A binder for this site has to cover nonpolar side chains on a helical surface while also accommodating the aspartates and the tyrosine-bearing loop beside them. The target is a SiaC family regulatory phosphoprotein domain-containing protein from unclassified Bacteroidota, and the binder is a nanobody, numbered sequentially along its chain. All structures and effects described here come from computation, not experiment.

Target sequence: MNAQIIEPTIQTPYICFDPHNNKFEISGKSLPEDADEFYKPLIKWLENYKKNPNKETNFNIKLDYYNTSSARYINTIIKVLANLSLTHKVKIFWYYREIDEDMQLMGEGYSESTGVDFELVEI

Starting nanobody: QVQLQESGGGLVQPGGSLRLSCAASGDISSILIEGWYRQSPGKQRELVATILIFLGPGHVYSVKGRFTISRENAKNAWYLQMNSLKPEDTGVYYCHARIGILHSSWGQGTQVTVSS

Here is the predicted structure of the unmutated complex.
């Protein structure tokens, strides 16, 4: 399965979905002009990855901030990973800065609502 | 831009109740988190209760079981119901909103005083 790598822009995050190197990351800022166009291919990639996944998936989410339209897709990505976690080991690393209590609350909310193994990482 | 205005504060006896209201105006479609914070004399501001809007309905959290946060979608308002109030609950209560870009909006605060 080919890796999905997207370089960051001012409005869109860095994406690295690379099963061969066991690297899974979304990082930076998510303010895309068209969130559907940016995220739908990534969701499709992850759904296909679930058909023959790695034994363990460590997924890093390090977002400085994101808007409401991105939040819908972040929700969807986490739900896809929660579904994968029923059959394979999945751990989500949710990064937040110490001064950003709201981002910490978002990670705590996702952890509680999905039951996926989350590690909240203060940076 | 989101503007927040609190109301419902006041003087209450121990064991009493108050209902705080936060009215939001402006670009409220961008709100991801709604909440209430308080600041007691000589202490830092602390979270009291929050609604995690970005997760959909029913995702609420309150630090104290005596306090309940709720939302009225039609009025773009959220509320803090405070029951069985104690003197240590005295302080300034602020409503709070996290807006999808790096901004938080805060109300000016409403005084709650619990005294016999």
């Amino acid at each position: 399965m080919n890796a999905q790598i997207i370089e960051p822009t001012i409005q869109t995050p860095y994406i690295c979905f690379d099963p061969h190197n066991n690297k899974f990351e979304i990082s930076g800022k998510s303010l895309p002009e068209d969130a559907d166009e940016f995220y739908k291919p990534l969701i499709k990639w992850l759904e296909n990855y679930k058909k023959n996944p790695n034994k363990e998936t460590n997924f890093n989410i390090k977002l400085d901030y994101y808007n409401t339209s991105s939040a819908r897709y972040i929700n969807t990505i986490i739900k896809v990973l929660a579904n994968l976690s029923l059959t394979h080991k999945v751990k989500i690393f949710w990064y937040y800065r110490e001064i950003d209590e709201d981002m910490q609350l978002m990670g705590e909310g996702y952890s509680e609502s999905t039951g996926v193994d989350f590690e909240l990482v203060e940076i | 831009q989101v503007q927040l205005q609190e109301s419902g504060g006041g003087l209450v006896q121990p064991g009493g109740s108050l209902r705080l209201s936060c009215a939001a105006s402006g670009d409220i479609s961008s709100i991801l988190i709604e909440g209430w914070y308080r600041q007691s004399p000589g202490k830092q501001r602390e979270l009291v209760a929050t609604i995690l809007i970005f997760l959909g309905p029913g995702h609420v959290y309150s630090v104290k079981g005596r306090f309940t946060i709720s939302r009225e979608n039609a009025k773009n308002a959220w509320y803090l119901q405070m029951n069985s109030l104690k003197p240590e609950d005295t302080g300034v209560y602020y409503c709070h909103a996290r807006i999808g870009i790096l901004h938080s909006s805060w109300g000016q605060g409403t005084q709650v005083t619990v005294s016999s």

Round 1 tests L55->E in the binder's CDR2, where leucine rests against the target's helical residues G109 and Y110. This binder is predicted to bind far more weakly than the starting design. The model cannot place it reliably on the target. A likely reason is that a glycine and an aromatic ring offer a carboxylate little compensation for the water it loses.

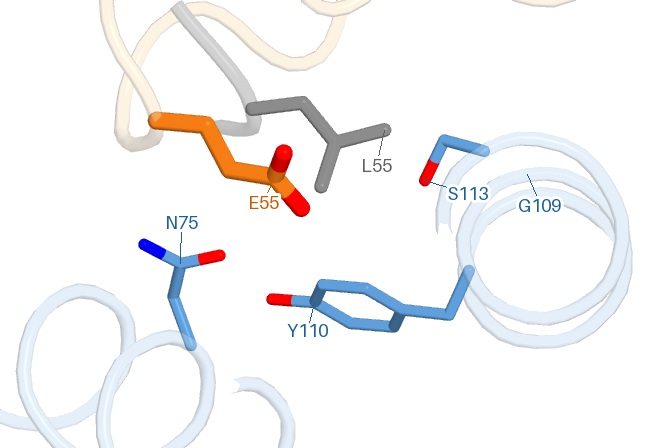
L55->E is shown near target N75, G109, Y110 and S113, with the old side chain in gray, the new one in orange and target residues in blue. Only one of the repeated predictions is pictured each time, with dashes for its possible hydrogen bonds; only those that persist from model to model count as bonds in the text.

Round 2 makes L55->I, replacing the same leucine over target G109 and Y110. Incorporating this edit is expected to reduce affinity. Isoleucine keeps those contacts and reaches target S113, while binder I101 picks up target N67. The contacts do not explain the decline, and the starting design stays.

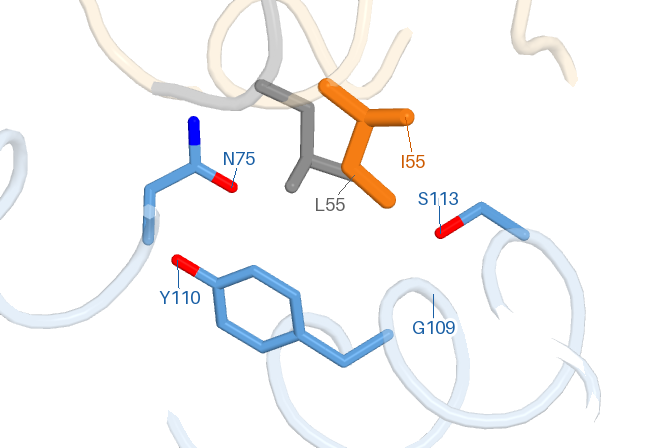
L55->I is shown with target N75, G109, Y110 and S113.

Round 3 combines S29->A in CDR1, where serine grazes target T68, with L55->Y over target G109 and Y110. The modelled interaction suffers greatly. No dependable binding arrangement emerges. Tyrosine may be too bulky here, but the effects of the edits cannot be separated.

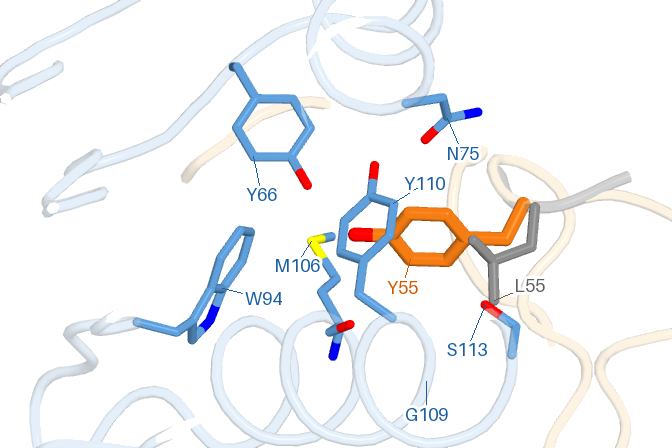
L55->Y, laid onto the earlier design's pose, is shown with target residues including M106, G109, Y110 and S113.

Round 4 pairs L55->I with I101->G in CDR3. The old leucine touches target G109 and Y110, and the old isoleucine touches target L31. This binder is predicted to bind far more strongly than the starting design, and it becomes the best design so far, with both edits carried forward.

Binder I55 keeps the leucine's partners, and G101 only brushes target Y65 and Y66. Elsewhere in the binder, the S29 backbone gains a hydrogen bond to target T68, L32 trades target M106 for Y66, L52 reaches target L105, and F54 leaves target M106 and Y110. Since L55->I alone was unfavorable, the gain points to the glycine, at least alongside I55. Removing a branched side chain may let CDR1 and CDR3 settle against the target's tyrosine loop.

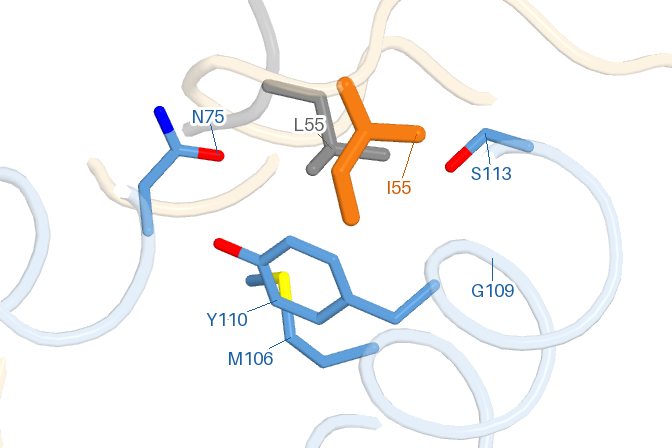
L55->I is shown with target N75, M106, G109, Y110 and S113.

Round 5 introduces L32->W in CDR1 and L102->H in CDR3. Binder L32 lies against target Y66 and T68, and binder L102 against target Y65 and R97. Incorporating the pair is predicted to reduce affinity sharply. Tryptophan adds target N67, A71 and M106 and a hydrogen bond to T68, while histidine retains only Y65. The binder also loses the S29 hydrogen bond and the I53 contact with target T68. The large ring may displace its neighbors, though the histidine could equally be responsible.

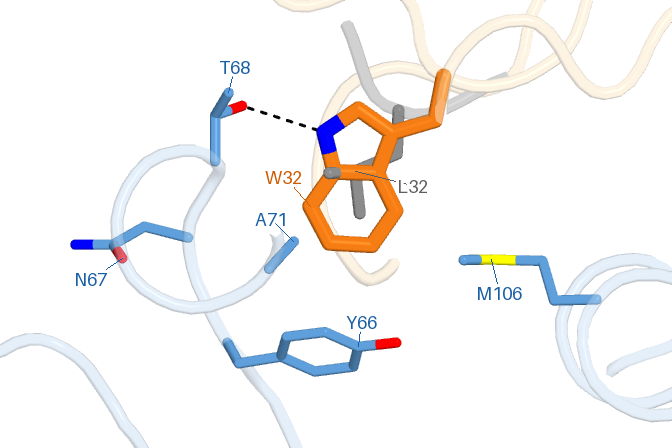
L32->W is shown with target Y66, N67, T68, A71 and M106.

Round 6 tests R98->Y in CDR3, where arginine forms salt bridges with target D100 and D102. The computed interaction is essentially unaffected, and the edit is not kept. Tyrosine donates a hydrogen bond to target D100 and lies against D102 and M106. This suggests that a neutral donor with a broad ring can stand in for the positive charge.

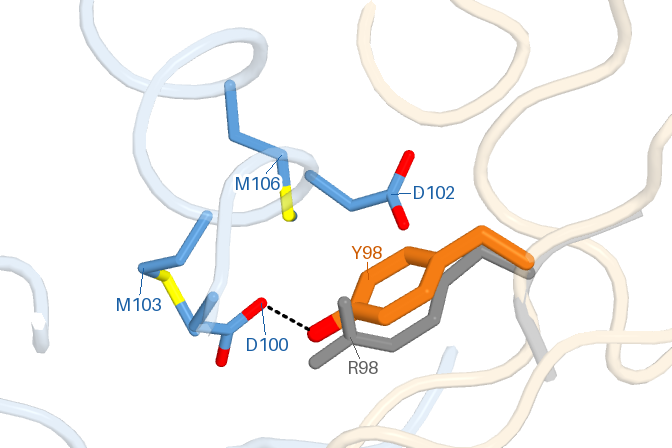
R98->Y is shown with target D100, D102, M103 and M106.

Round 7 makes L32->I, replacing the leucine that touches target Y66 and T68. This binder is predicted to bind far more weakly than the best design so far. Isoleucine keeps target T68 but exchanges Y66 for M106, and binder L52, I53 and F54 lose their respective contacts with target M106, T68 and A71. Since the two side chains are isomers, shape is the likely cause: branching next to the backbone may fit this position poorly.

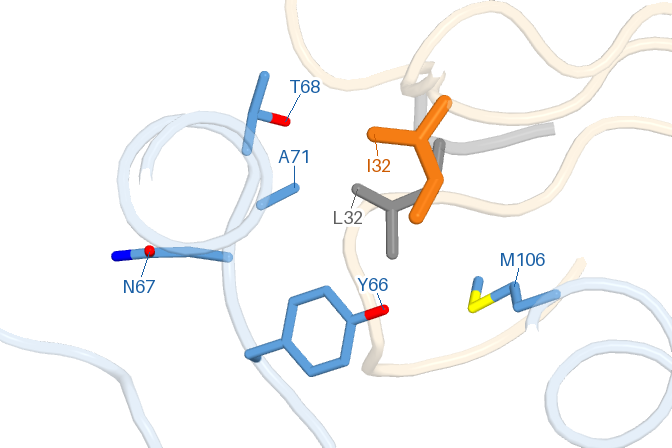
L32->I is shown with target Y66, N67, T68, A71 and M106.

Round 8 tests I31->A in CDR1, at a residue that only skims target T68. Incorporating it is expected to reduce affinity. Alanine is just as peripheral, but the backbone hydrogen bond to target T68 shifts from binder S29 to S30, and binder I53 loses T68. The isoleucine may therefore support the loop's conformation more than it grips the target.

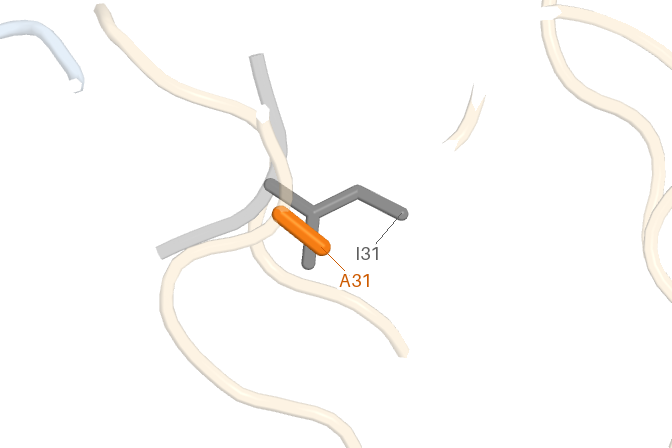
I31->A is shown with no target residue close enough to be drawn.

Round 9 makes I33->L in CDR1, where isoleucine sits against target D102 and M106. The predicted interaction suffers. Leucine touches the same residues, but binder L32 loses target Y66 and binder L52 loses target L105 and M106, while other contacts appear. The altered branching may shift the neighboring side chains.

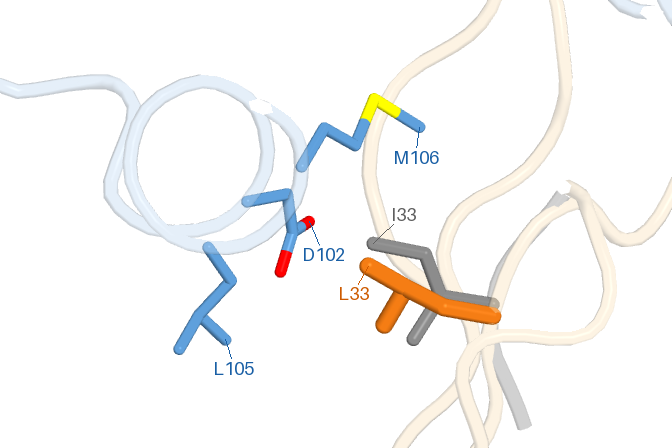
I33->L is shown with target D102, L105 and M106.

Round 10 tests S30->T in CDR1, where serine has only a glancing contact with target T68. This binder is predicted to bind far more weakly than the best design so far. The threonine backbone forms a hydrogen bond to target T68, but binder L32 loses target Y66 and binder I53 loses T68. The added methyl may distort the loop, although these small changes do not fully explain so large a drop.

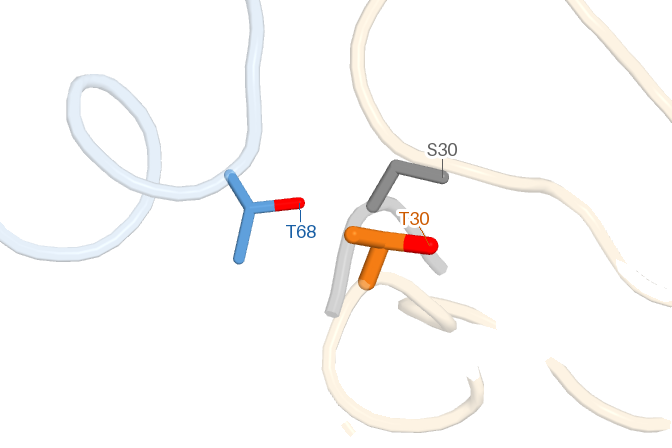
S30->T is shown with target T68.

Round 11 makes I53->L in CDR2, where isoleucine contacts target T68. Incorporating this edit is predicted to boost affinity, and the variant becomes the best design so far. Leucine touches the same threonine, and binder L102 loses target Y65. No new contact accounts for the gain; moving the branch away from the backbone may simply give an easier fit.

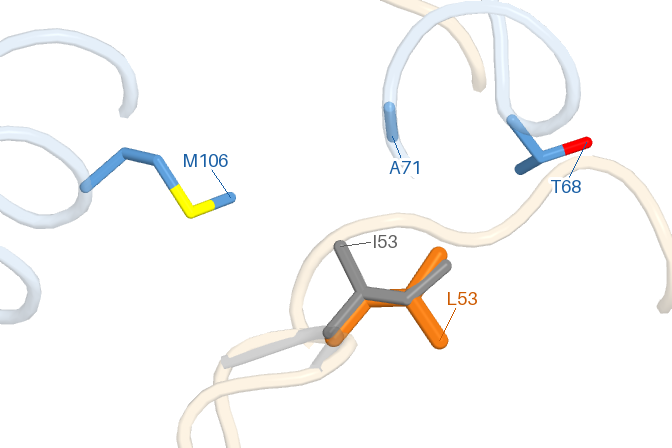
I53->L is shown with target T68, A71 and M106.

Round 12 restores two starting residues through I55->L and G101->I. Binder I55 currently touches target M106, G109 and Y110, and G101 sits lightly by target Y65 and Y66. The modelled interaction suffers greatly. Binder L55 keeps target G109 and Y110, and I101 meets target L31, Y65 and N67. The S29 hydrogen bond to target T68 and the L32 contact with target Y66, both gained in round 4, disappear. This is consistent with a side chain at position 101 disturbing the fit of CDR1, though position 55 changes too.

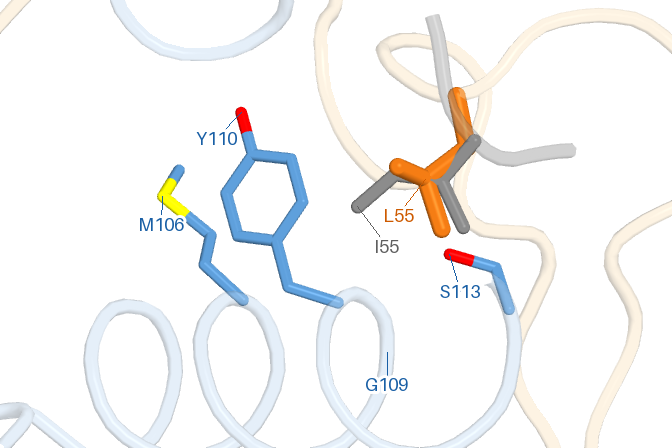
I55->L is shown with target M106, G109, Y110 and S113.

Round 13 combines F54->D and I55->T in CDR2. The phenylalanine covers target A71, R72 and N75, and the isoleucine covers target M106, G109 and Y110. This binder is predicted to bind far more weakly than the best design so far. Its placement on the target is uncertain. Although aspartate could in principle pair with target R72, the edits together remove much of the nonpolar surface facing the helices, which probably outweighs any such attraction.

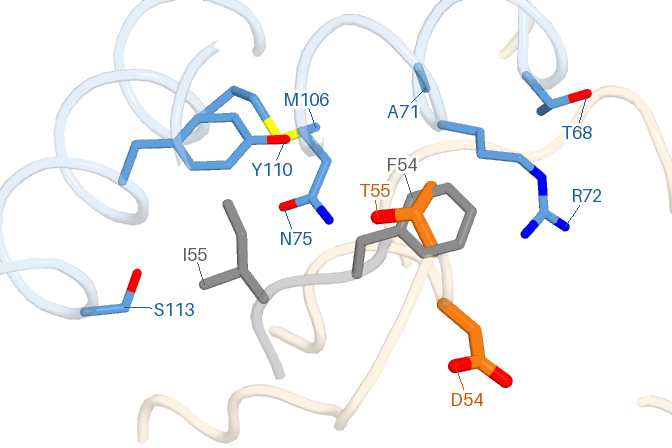
F54->D and I55->T, laid onto the earlier design's pose, are shown with target residues including A71, R72, N75, M106 and Y110.

Round 14 tests G101->V, at the glycine that brushes target Y65 and Y66. Incorporating it is expected to reduce affinity. Binder V101 and L102 both engage target Y65, but the S29 hydrogen bond to target T68 is lost. This single edit supports the inference that glycine's small size or backbone freedom is worth more here than added contact.

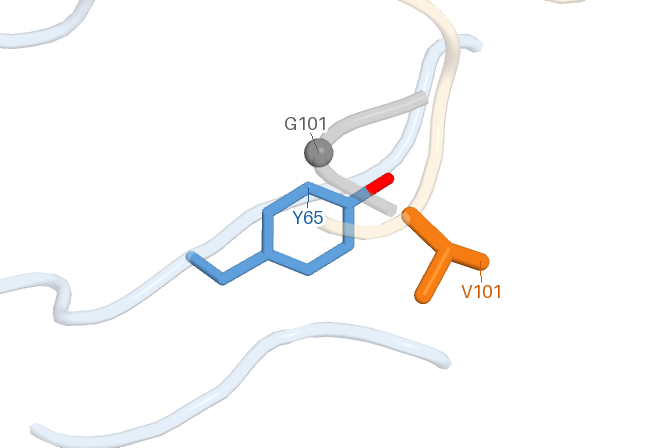
G101->V is shown with target Y65, with the old binder laid onto the new pose.

Round 15 pairs L53->I, at the leucine against target T68, with G101->N beside target Y65 and Y66. The predicted interaction suffers. Binder I53 only skirts target T68, A71, M106 and Y110, while N101 and L102 contact target Y65. Undoing the favorable edit of round 11 could account for the decline, so the asparagine's own effect is unresolved.

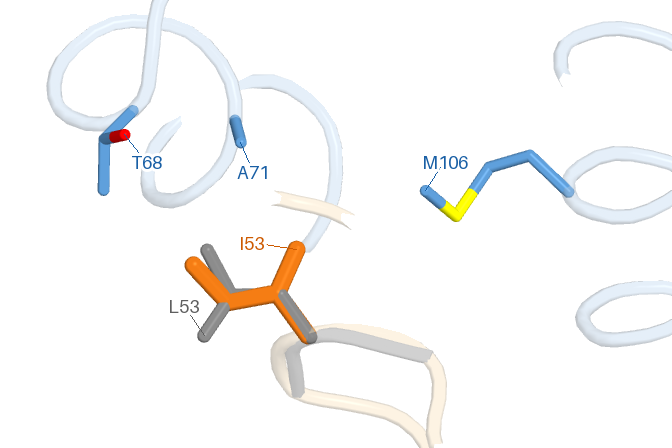
L53->I is shown with target T68, A71 and M106.

Round 16 introduces L32->V and F54->W. The leucine touches target Y66 and T68, and the phenylalanine touches target A71, R72 and N75. This binder is predicted to bind far more weakly than the best design so far. The model finds no trustworthy complex. Valine shares the branching of the isoleucine in round 7, and tryptophan may crowd the helix, but neither edit is isolated.

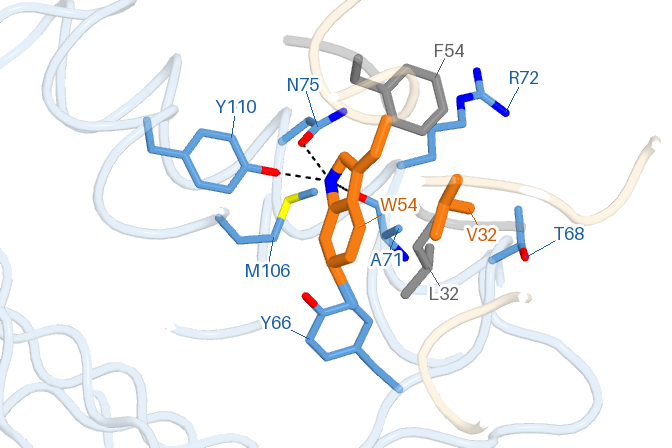
F54->W and L32->V are shown with target residues including Y66, T68, A71, R72 and N75.

Round 17 returns to R98->Y, now with L53 present, again replacing the arginine that pairs with target D100 and D102. Incorporating this edit is predicted to boost affinity, and the variant becomes the best design so far. Tyrosine hydrogen-bonds to target D100 and lies against both aspartates. Binder L102 gains target I99, while binder H96 and S104 lose their hydrogen bonds to target D102. The background differs from round 6 only at position 53, so the benefit appears to depend on that residue, perhaps through a small shift in how the binder sits.

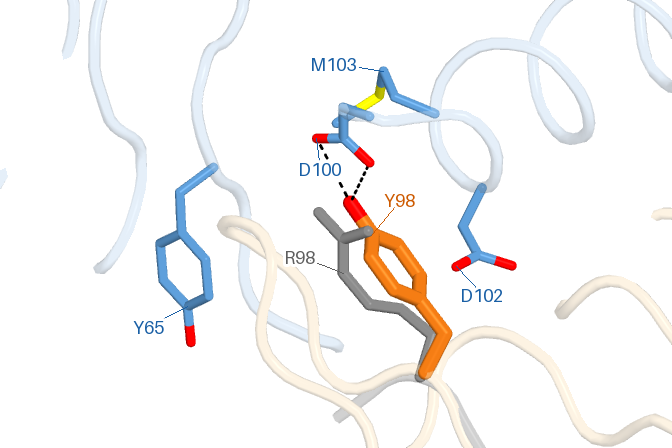
R98->Y is shown with target Y65, D100, D102 and M103.

Round 18 combines S29->A with G100->R in CDR3. The S29 backbone hydrogen-bonds to target T68, and binder G100 makes faint contact with target Y65. The computed interaction suffers greatly. No reliable pose is obtained. Alanine could still make a backbone hydrogen bond, so crowding by arginine is plausible, but S29->A also appears in the unfavorable pair of round 3 and may contribute.

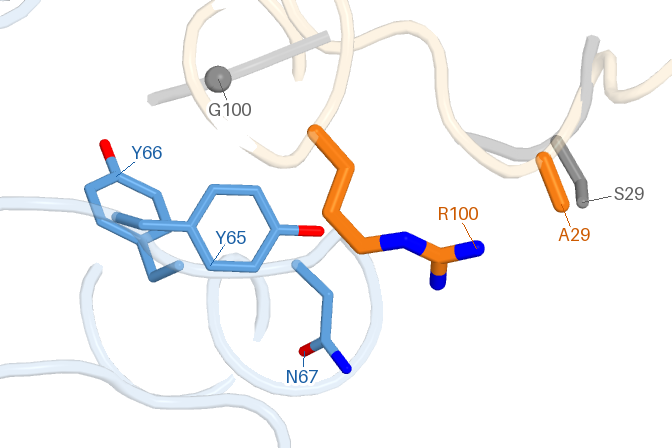
G100->R and S29->A, laid onto the earlier design's pose, are shown with target Y65, Y66 and N67.

The best design overall is that of round 17, carrying I53->L, L55->I, R98->Y and I101->G. Its interface is modelled with confidence, and it is predicted to bind far more strongly than the starting nanobody.

Final nanobody: QVQLQESGGGLVQPGGSLRLSCAASGDISSILIEGWYRQSPGKQRELVATILLFIGPGHVYSVKGRFTISRENAKNAWYLQMNSLKPEDTGVYYCHAYIGGLHSSWGQGTQVTVSS

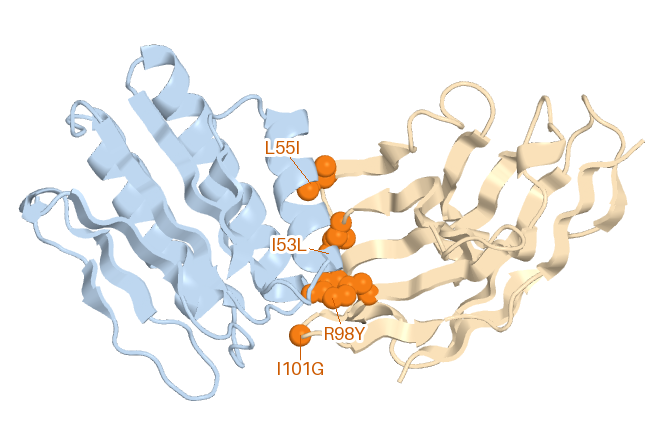
The whole final complex is shown with the target in pale blue, the binder in pale orange and the side chains that differ from the start as orange spheres.

For this target, the predictions favor closely fitted nonpolar side chains over the helices. Binder L32 and L53 meet target T68, with L32 also reaching Y66, and leucine is preferred to isoleucine at both positions. Binder I33, against target D102 and M106, shows the opposite preference. Binder F54 covers target A71, R72 and N75, framework L47 touches target L105, and position 55 favors an aliphatic residue over target G109 and Y110, with isoleucine retained only in company with G101.

At the acidic edge, the predictions favor tyrosine at binder position 98 as a hydrogen-bond donor to target D100 when L53 is present, with binder L102 resting on target R97, I99 and D100. They also favor glycine at position 101 and an unchanged S29, S30 and I31, with the S29 backbone bonded to target T68. They argue against acidic or polar replacements on the nonpolar face of CDR2, added bulk beside the target's tyrosine loop, and assuming that a similar side chain or an extra contact will preserve the fit.